The target was a DUF1918 domain-containing protein from Patulibacter.

Target sequence: MTETISSFEQARPGDWLESPVAGGGPPRRGLILEVRGGPGHRRFLVRWDEEHEAIHYPEPHERLRRE

Starting nanobody, numbered sequentially along the chain: QVQLVESGGGLVQAGGSLRLSCAVSGRTFRTIAMGWFRQAPGKEREFVATIYVKSGRPLYADSVKGRFTISRDTAKNMVFLQMNSLKIEDTALYYCAVLDRSSYYNPFSANYYGYWGQGTQVTVSS

Predicted starting complex, target first:
Amino acid sequence: MTETISSFEQARPGDWLESPVAGGGPPRRGLILEVRGGPGHRRFLVRWDEEHEAIHYPEPHERLRRE
Amino acid sequence: QVQLVESGGGLVQAGGSLRLSCAVSGRTFRTIAMGWFRQAPGKEREFVATIYVKSGRPLYADSVKGRFTISRDTAKNMVFLQMNSLKIEDTALYYCAVLDRSSYYNPFSANYYGYWGQGTQVTVSS
Repeated sequence: MTETISSFEQARPGDWLESPVAGGGPPRRGLILEVRGGPGHRRFLVRWDEEHEAIHYPEPHERLRRE
Repeated sequence: QVQLVESGGGLVQAGGSLRLSCAVSGRTFRTIAMGWFRQAPGKEREFVATIYVKSGRPLYADSVKGRFTISRDTAKNMVFLQMNSLKIEDTALYYCAVLDRSSYYNPFSANYYGYWGQGTQVTVSS
């Protein structure tokens, strides 16, 4: 069962970040590998695919899913 | 058939160290990662650490970073968990597990691990 996490402050490694894409296709999914920064200043190390990881600053239109 | 056998658990005082070993026998078709989970009484099984087979990259739960180190002996097909600065809250049954799925996997989630050992008990006393 997958649940939506209501706040980026509650993110943890293993959560999925969903980011809407232009054009209305399925959202981009990335796996949170690390949570960095303090309260109010969260950023995530996100694995978008096997070869692509990046530091990502969460945006209001993005969602967190937890399995 | 694949078998995982953990060893190295025991009773240790807080602040102490233990080294867990997991011997993996048999063959999987595609091993992505080998890792450790733990379960305390009355709690759900939780992720501790995993190591990617190809790259050797470790991943750790936040609660153990800086204290635990996962490593692998490729020649002996073994995975190890060095546990330092042990705390009472580290008390649990520790399981070795193998992730052999492809595509969209989540190494932090037990659901993606297809093979499991029977566990080794770690008890940390004050």

All structures and changes in binding described here were computed predictions rather than measurements.

The first variant combined Thr31Pro in CDR1 with Tyr104Arg and Ala110Ser in CDR3. Tyr104 had grazed target Arg29, while the other two residues had no stable contacts. The combination was predicted to be beneficial and became the parent. Only Arg104 reached the target, lying against Trp16 and Arg29. Arginine stacks well on aromatic rings, which may have offset the nearby like charge, but no mutation was tested separately.

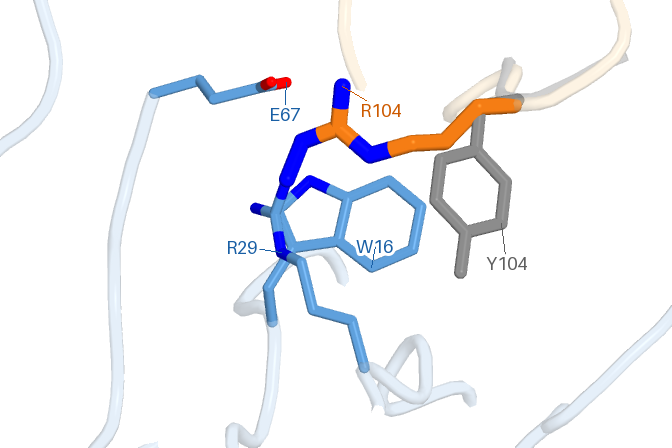
Tyr104Arg near target Trp16, Arg29 and Glu67, with the old side chain in gray, the new in orange and target residues in blue. These views use one predicted model apiece and draw its polar contacts as dashes; only those that persist from model to model count as bonds in the text.

Arg104Thr, Tyr105Arg and Tyr112Asp came next, all in CDR3. Besides Arg104's contacts, the parent had Tyr105 against target Arg47 and Glu50, with a backbone hydrogen bond to Arg47, and Tyr112 hydrogen-bonded to target Glu67. The change was predicted to be neutral, so the parent stayed. All three positions largely disengaged, but CDR2 may have compensated: Tyr52 met target Arg47, and Lys54 formed a salt bridge with target Glu51.

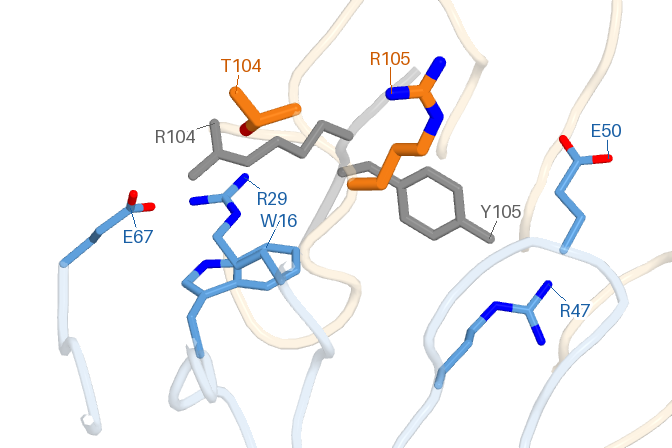
Tyr105Arg and Arg104Thr with target Trp16, Arg29, Arg47, Glu50 and Glu67.

Arg57Met, Pro107Ala and Phe108Tyr altered a CDR2 salt bridge to target Glu53 and two nonpolar CDR3 contacts. Pro107 had rested on target Leu31, and Phe108 on Pro13, Gly14, Leu31 and Leu33. This variant was a far poorer predicted binder and could not be placed reliably on the target. The lost charge, a more flexible loop or a hydroxyl on a nonpolar surface could each have contributed.

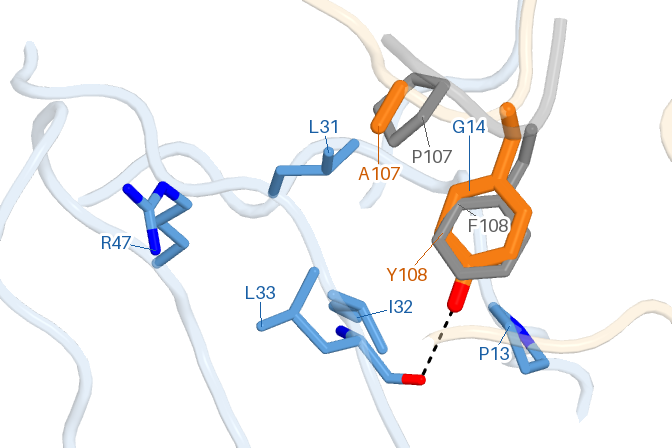
Phe108Tyr and Pro107Ala with target Pro13, Gly14, Leu31, Ile32, Leu33 and Arg47.

Asn106Arg replaced a CDR3 residue that hydrogen-bonded to the backbone of target Gly14 and lay against Trp16 and Leu31. It was expected to reduce affinity sharply, and no dependable binding geometry emerged. A short amide suits a close approach to backbone, where the much longer arginine probably did not fit.

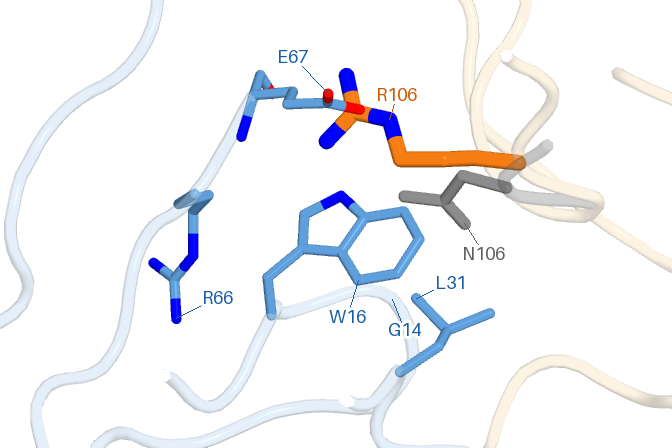
Asn106Arg laid onto the parent's pose, with target Gly14, Trp16, Leu31, Arg66 and Glu67.

Ser102Asp was paired with Tyr105Ser in CDR3. Ser102 had brushed target Glu50, and Tyr105 still lay against target Arg47 and Glu50. The pair was expected to help and was carried forward. Asp102 made no lasting contact, and Ser105 only skimmed target Trp16 and Leu31. However, binder Tyr52 now met target Leu33 and Arg47, and Lys54 paired with target Glu50. Removing Tyr105 may have let CDR2 approach, as it had with Tyr105Arg.

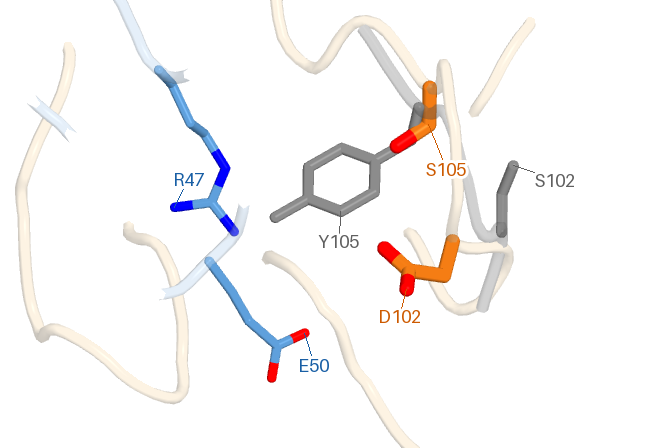
Tyr105Ser and Ser102Asp with target Arg47 and Glu50.

Ser109Arg changed a CDR3 position with no regular partner on the target. The mutation was expected to enhance affinity, and this variant became the parent. Arg109 lay against target Glu67 and formed a salt bridge with it. A long, positive side chain apparently reached an acidic residue that serine could not.

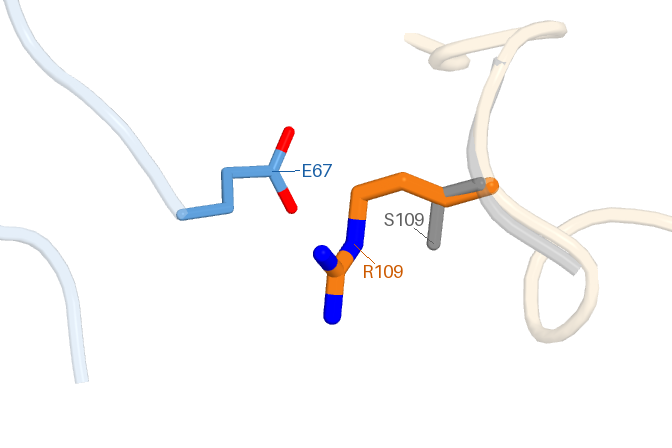
Ser109Arg with target Glu67.

Leu59Gly in CDR2 was combined with Ser103Gln in CDR3. Leu59 had covered target Leu33, whereas Ser103 had only grazed target Trp16. The result was predicted to be strongly deleterious. Gln103 hydrogen-bonded to the backbone of target Glu50, but Gly59 made no contact, and Arg109 traded its salt bridge for a hydrogen bond to the Glu67 backbone. Uncovering Leu33 was a plausible cost, though the glutamine may have shared responsibility.

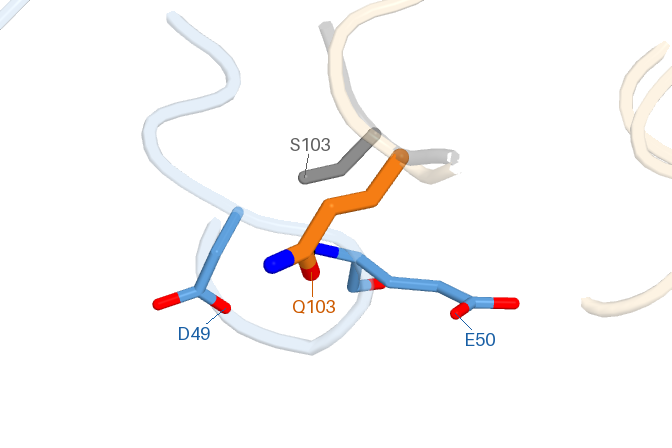
Ser103Gln with target Asp49 and Glu50.

Phe108Glu substituted an acid for the ring that sat on target Pro13, Gly14, Leu31 and Leu33. The variant was far inferior by the score, and its position on the target was uncertain. This largely nonpolar patch offers little to repay a carboxylate for shedding water, so the phenyl ring probably served as a hydrophobic anchor.

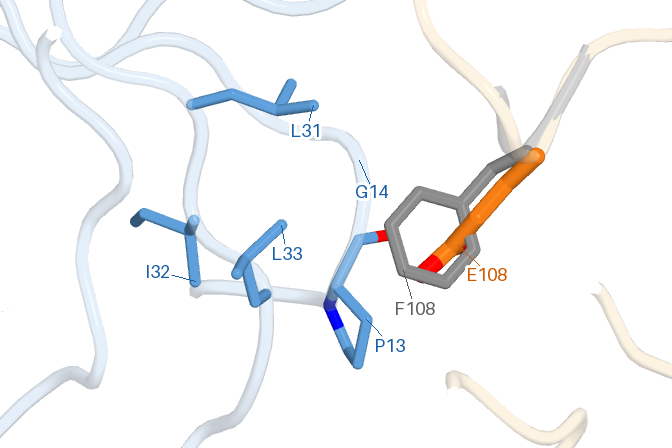
Phe108Glu laid onto the parent's pose, with target Pro13, Gly14, Leu31, Ile32 and Leu33.

Ser55Asn lengthened a CDR2 side chain that had made only glancing contact with target Glu53. It was predicted to be neutral and was not retained. Asn55 did hydrogen-bond to Glu53, but such a bond may do little more than replace one with water.

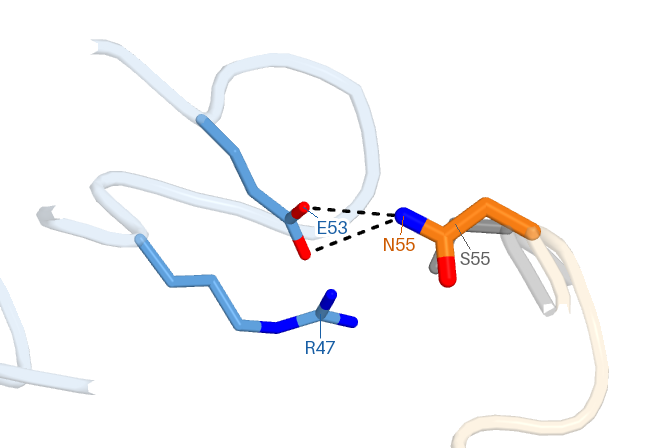
Ser55Asn with target Arg47 and Glu53.

Lys54Met and Arg109Glu changed two basic residues. Lys54 had lain against target Glu50 and paired with Glu51, while Arg109 had paired with target Glu67. Together the mutations were expected to hurt considerably. Met54 lost its contacts, and Glu109 scarcely reached Glu67. Losing charge complementarity at two acidic sites was the likely reason, although the share of each was unknown.

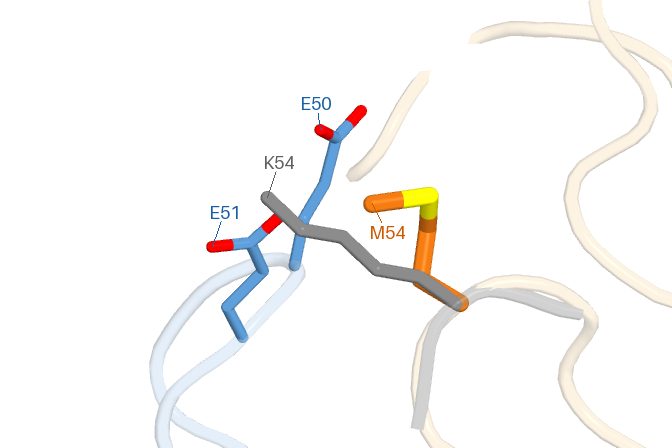
Lys54Met with target Glu50 and Glu51.

Another variant carried Leu59Met, Ser103Thr and Tyr112Ile. In the parent, these residues respectively covered target Leu33, grazed Trp16 and hydrogen-bonded to Glu67. It was a much poorer predicted binder. Met59 kept the Leu33 contact and Thr103 met target Glu50, but Ile112 lost Glu67. The missing hydroxyl may have mattered, yet Tyr112Asp had lost the same contact in a neutral variant, so the cause remained unclear.

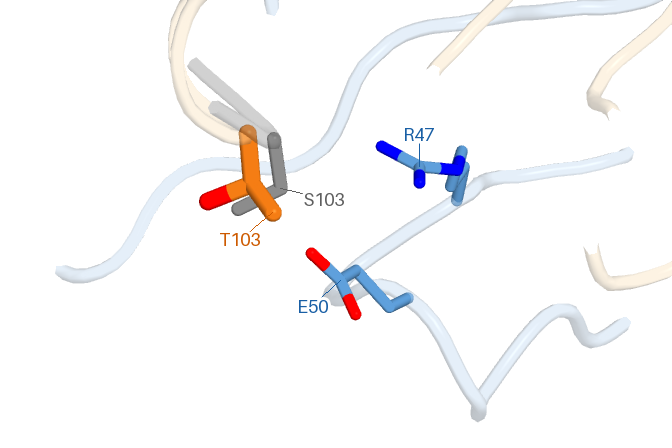
Ser103Thr with target Arg47 and Glu50.

Arg109Thr, made alone, removed the arginine paired with target Glu67. It was expected to reduce affinity greatly. Like the original serine, threonine made no persistent contact, supporting the inference that this position needed length and positive charge.

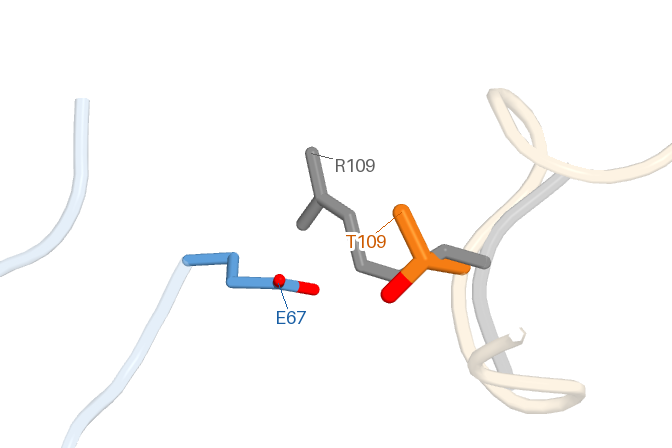
Arg109Thr with target Glu67.

Leu59Arg put a charge in place of the leucine covering target Leu33. The mutation was predicted to be highly deleterious. Arg59 still touched Leu33 and added salt bridges to target Glu34 and Glu53, but binder Tyr52 lost its contact with target Arg47, and Arg57 no longer lay against target Leu45 and Glu53. The new ion pairs seemed to come at the expense of the surrounding CDR2 fit.

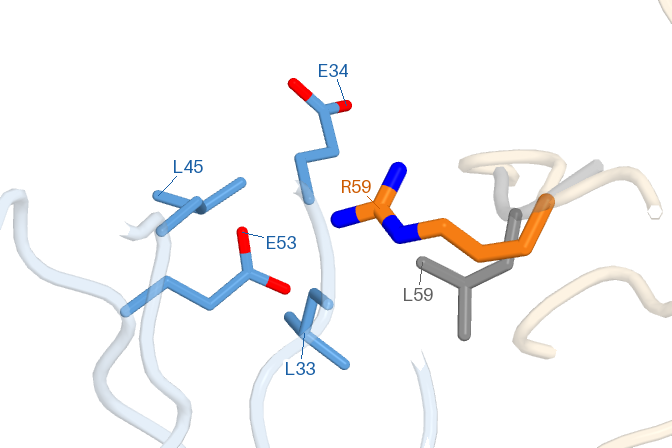
Leu59Arg with target Leu33, Glu34, Leu45 and Glu53.

Leu59Tyr, Ser105Leu and Asn106Arg were then introduced together. Leu59 had covered target Leu33, Ser105 had skimmed Trp16 and Leu31, and Asn106 had hydrogen-bonded to Gly14 and Glu67. The variant was far inferior by the score and yielded no trustworthy pose. Asn106Arg had done the same alone in an earlier parent and could have sufficed here, leaving the other two mutations unresolved.

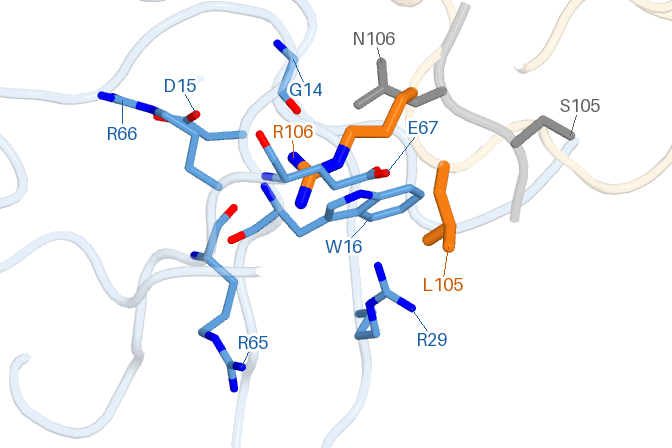
Asn106Arg and Ser105Leu laid onto the parent's pose, with target Gly14, Asp15, Trp16, Arg29, Arg65, Arg66 and Glu67.

Pro107Lys replaced the proline resting on target Leu31. It was expected to hurt substantially. Lys107 kept that contact and gained a salt bridge to target Glu50, while binder Tyr52 and Arg57 lost their contacts with target Leu33 and Leu45, respectively. Proline's compact, rigid ring may have held CDR3 in a shape that lysine could not maintain.

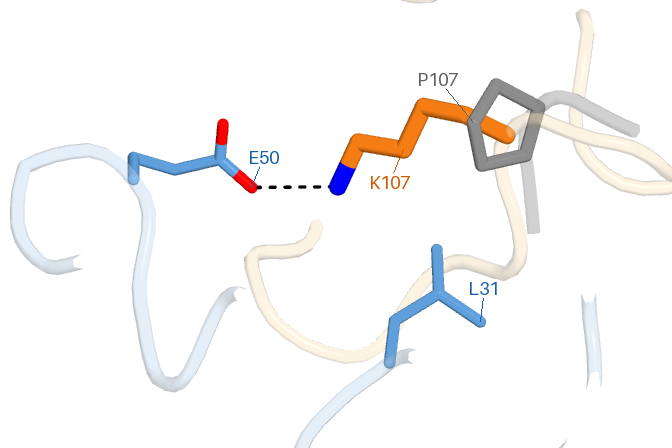
Pro107Lys with target Leu31 and Glu50.

Ser105Leu was also made alone, at the serine that skimmed target Trp16 and Leu31. It was predicted to be beneficial and was kept. Leu105 itself had no stable target contact. Binder Ser103 gained a backbone hydrogen bond to target Arg47 and contact with Glu50, and Asn106 returned to target Trp16. Meanwhile, Arg104 was no longer close to target Arg29, Tyr52 left target Leu33, and Arg109 touched Glu67 without a salt bridge. The benefit was probably indirect, arising from a repositioned loop.

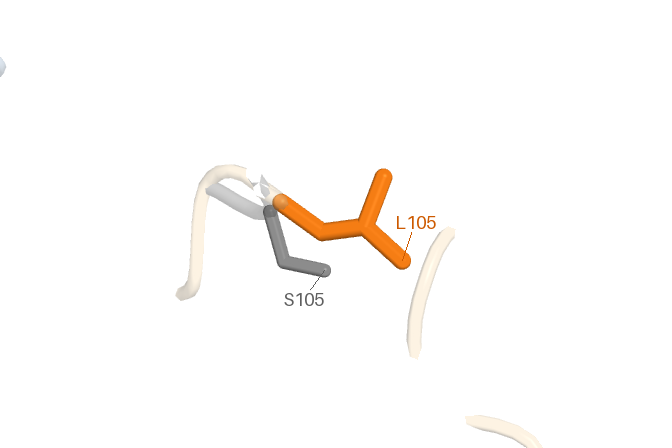
Ser105Leu, with no target residue close enough to be drawn.

This variant was the best overall, a far better predicted binder than the starting nanobody, with a confidently modelled interface. It differed from the start by Thr31Pro, Ser102Asp, Tyr104Arg, Tyr105Leu, Ser109Arg and Ala110Ser.

Final sequence: QVQLVESGGGLVQAGGSLRLSCAVSGRTFRPIAMGWFRQAPGKEREFVATIYVKSGRPLYADSVKGRFTISRDTAKNMVFLQMNSLKIEDTALYYCAVLDRDSRLNPFRSNYYGYWGQGTQVTVSS

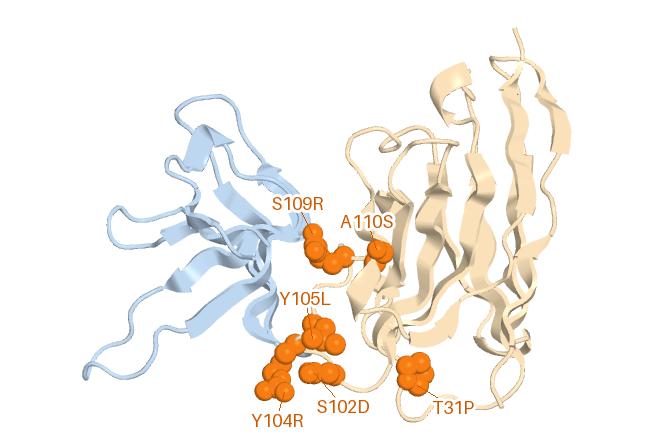
The final complex, with the target in pale blue, the binder in pale orange and side chains that differ from the start as orange spheres.

For this target, the predictions favored a nonpolar center flanked by polar and basic groups. At the center, binder Phe108 covered target Pro13, Gly14, Leu31 and Leu33, with rigid Pro107 on Leu31 and Leu59 on Leu33. Beside them, the short amide of Asn106 bonded to the target's Gly14 backbone. Around this center, binder Arg30, Lys54 and Arg57 paired with target Glu50, Glu51 and Glu53, respectively, while long, basic Arg109 and the hydrogen-bonding Tyr112 met target Glu67. Binder Tyr52 and Ser103 engaged target Arg47, and position 105 did better with leucine than serine despite making no stable contact. The predictions argued against short or acidic side chains at binder position 109 and, most consistently, against charged replacements at 59, 106, 107 and 108, even where these created new salt bridges.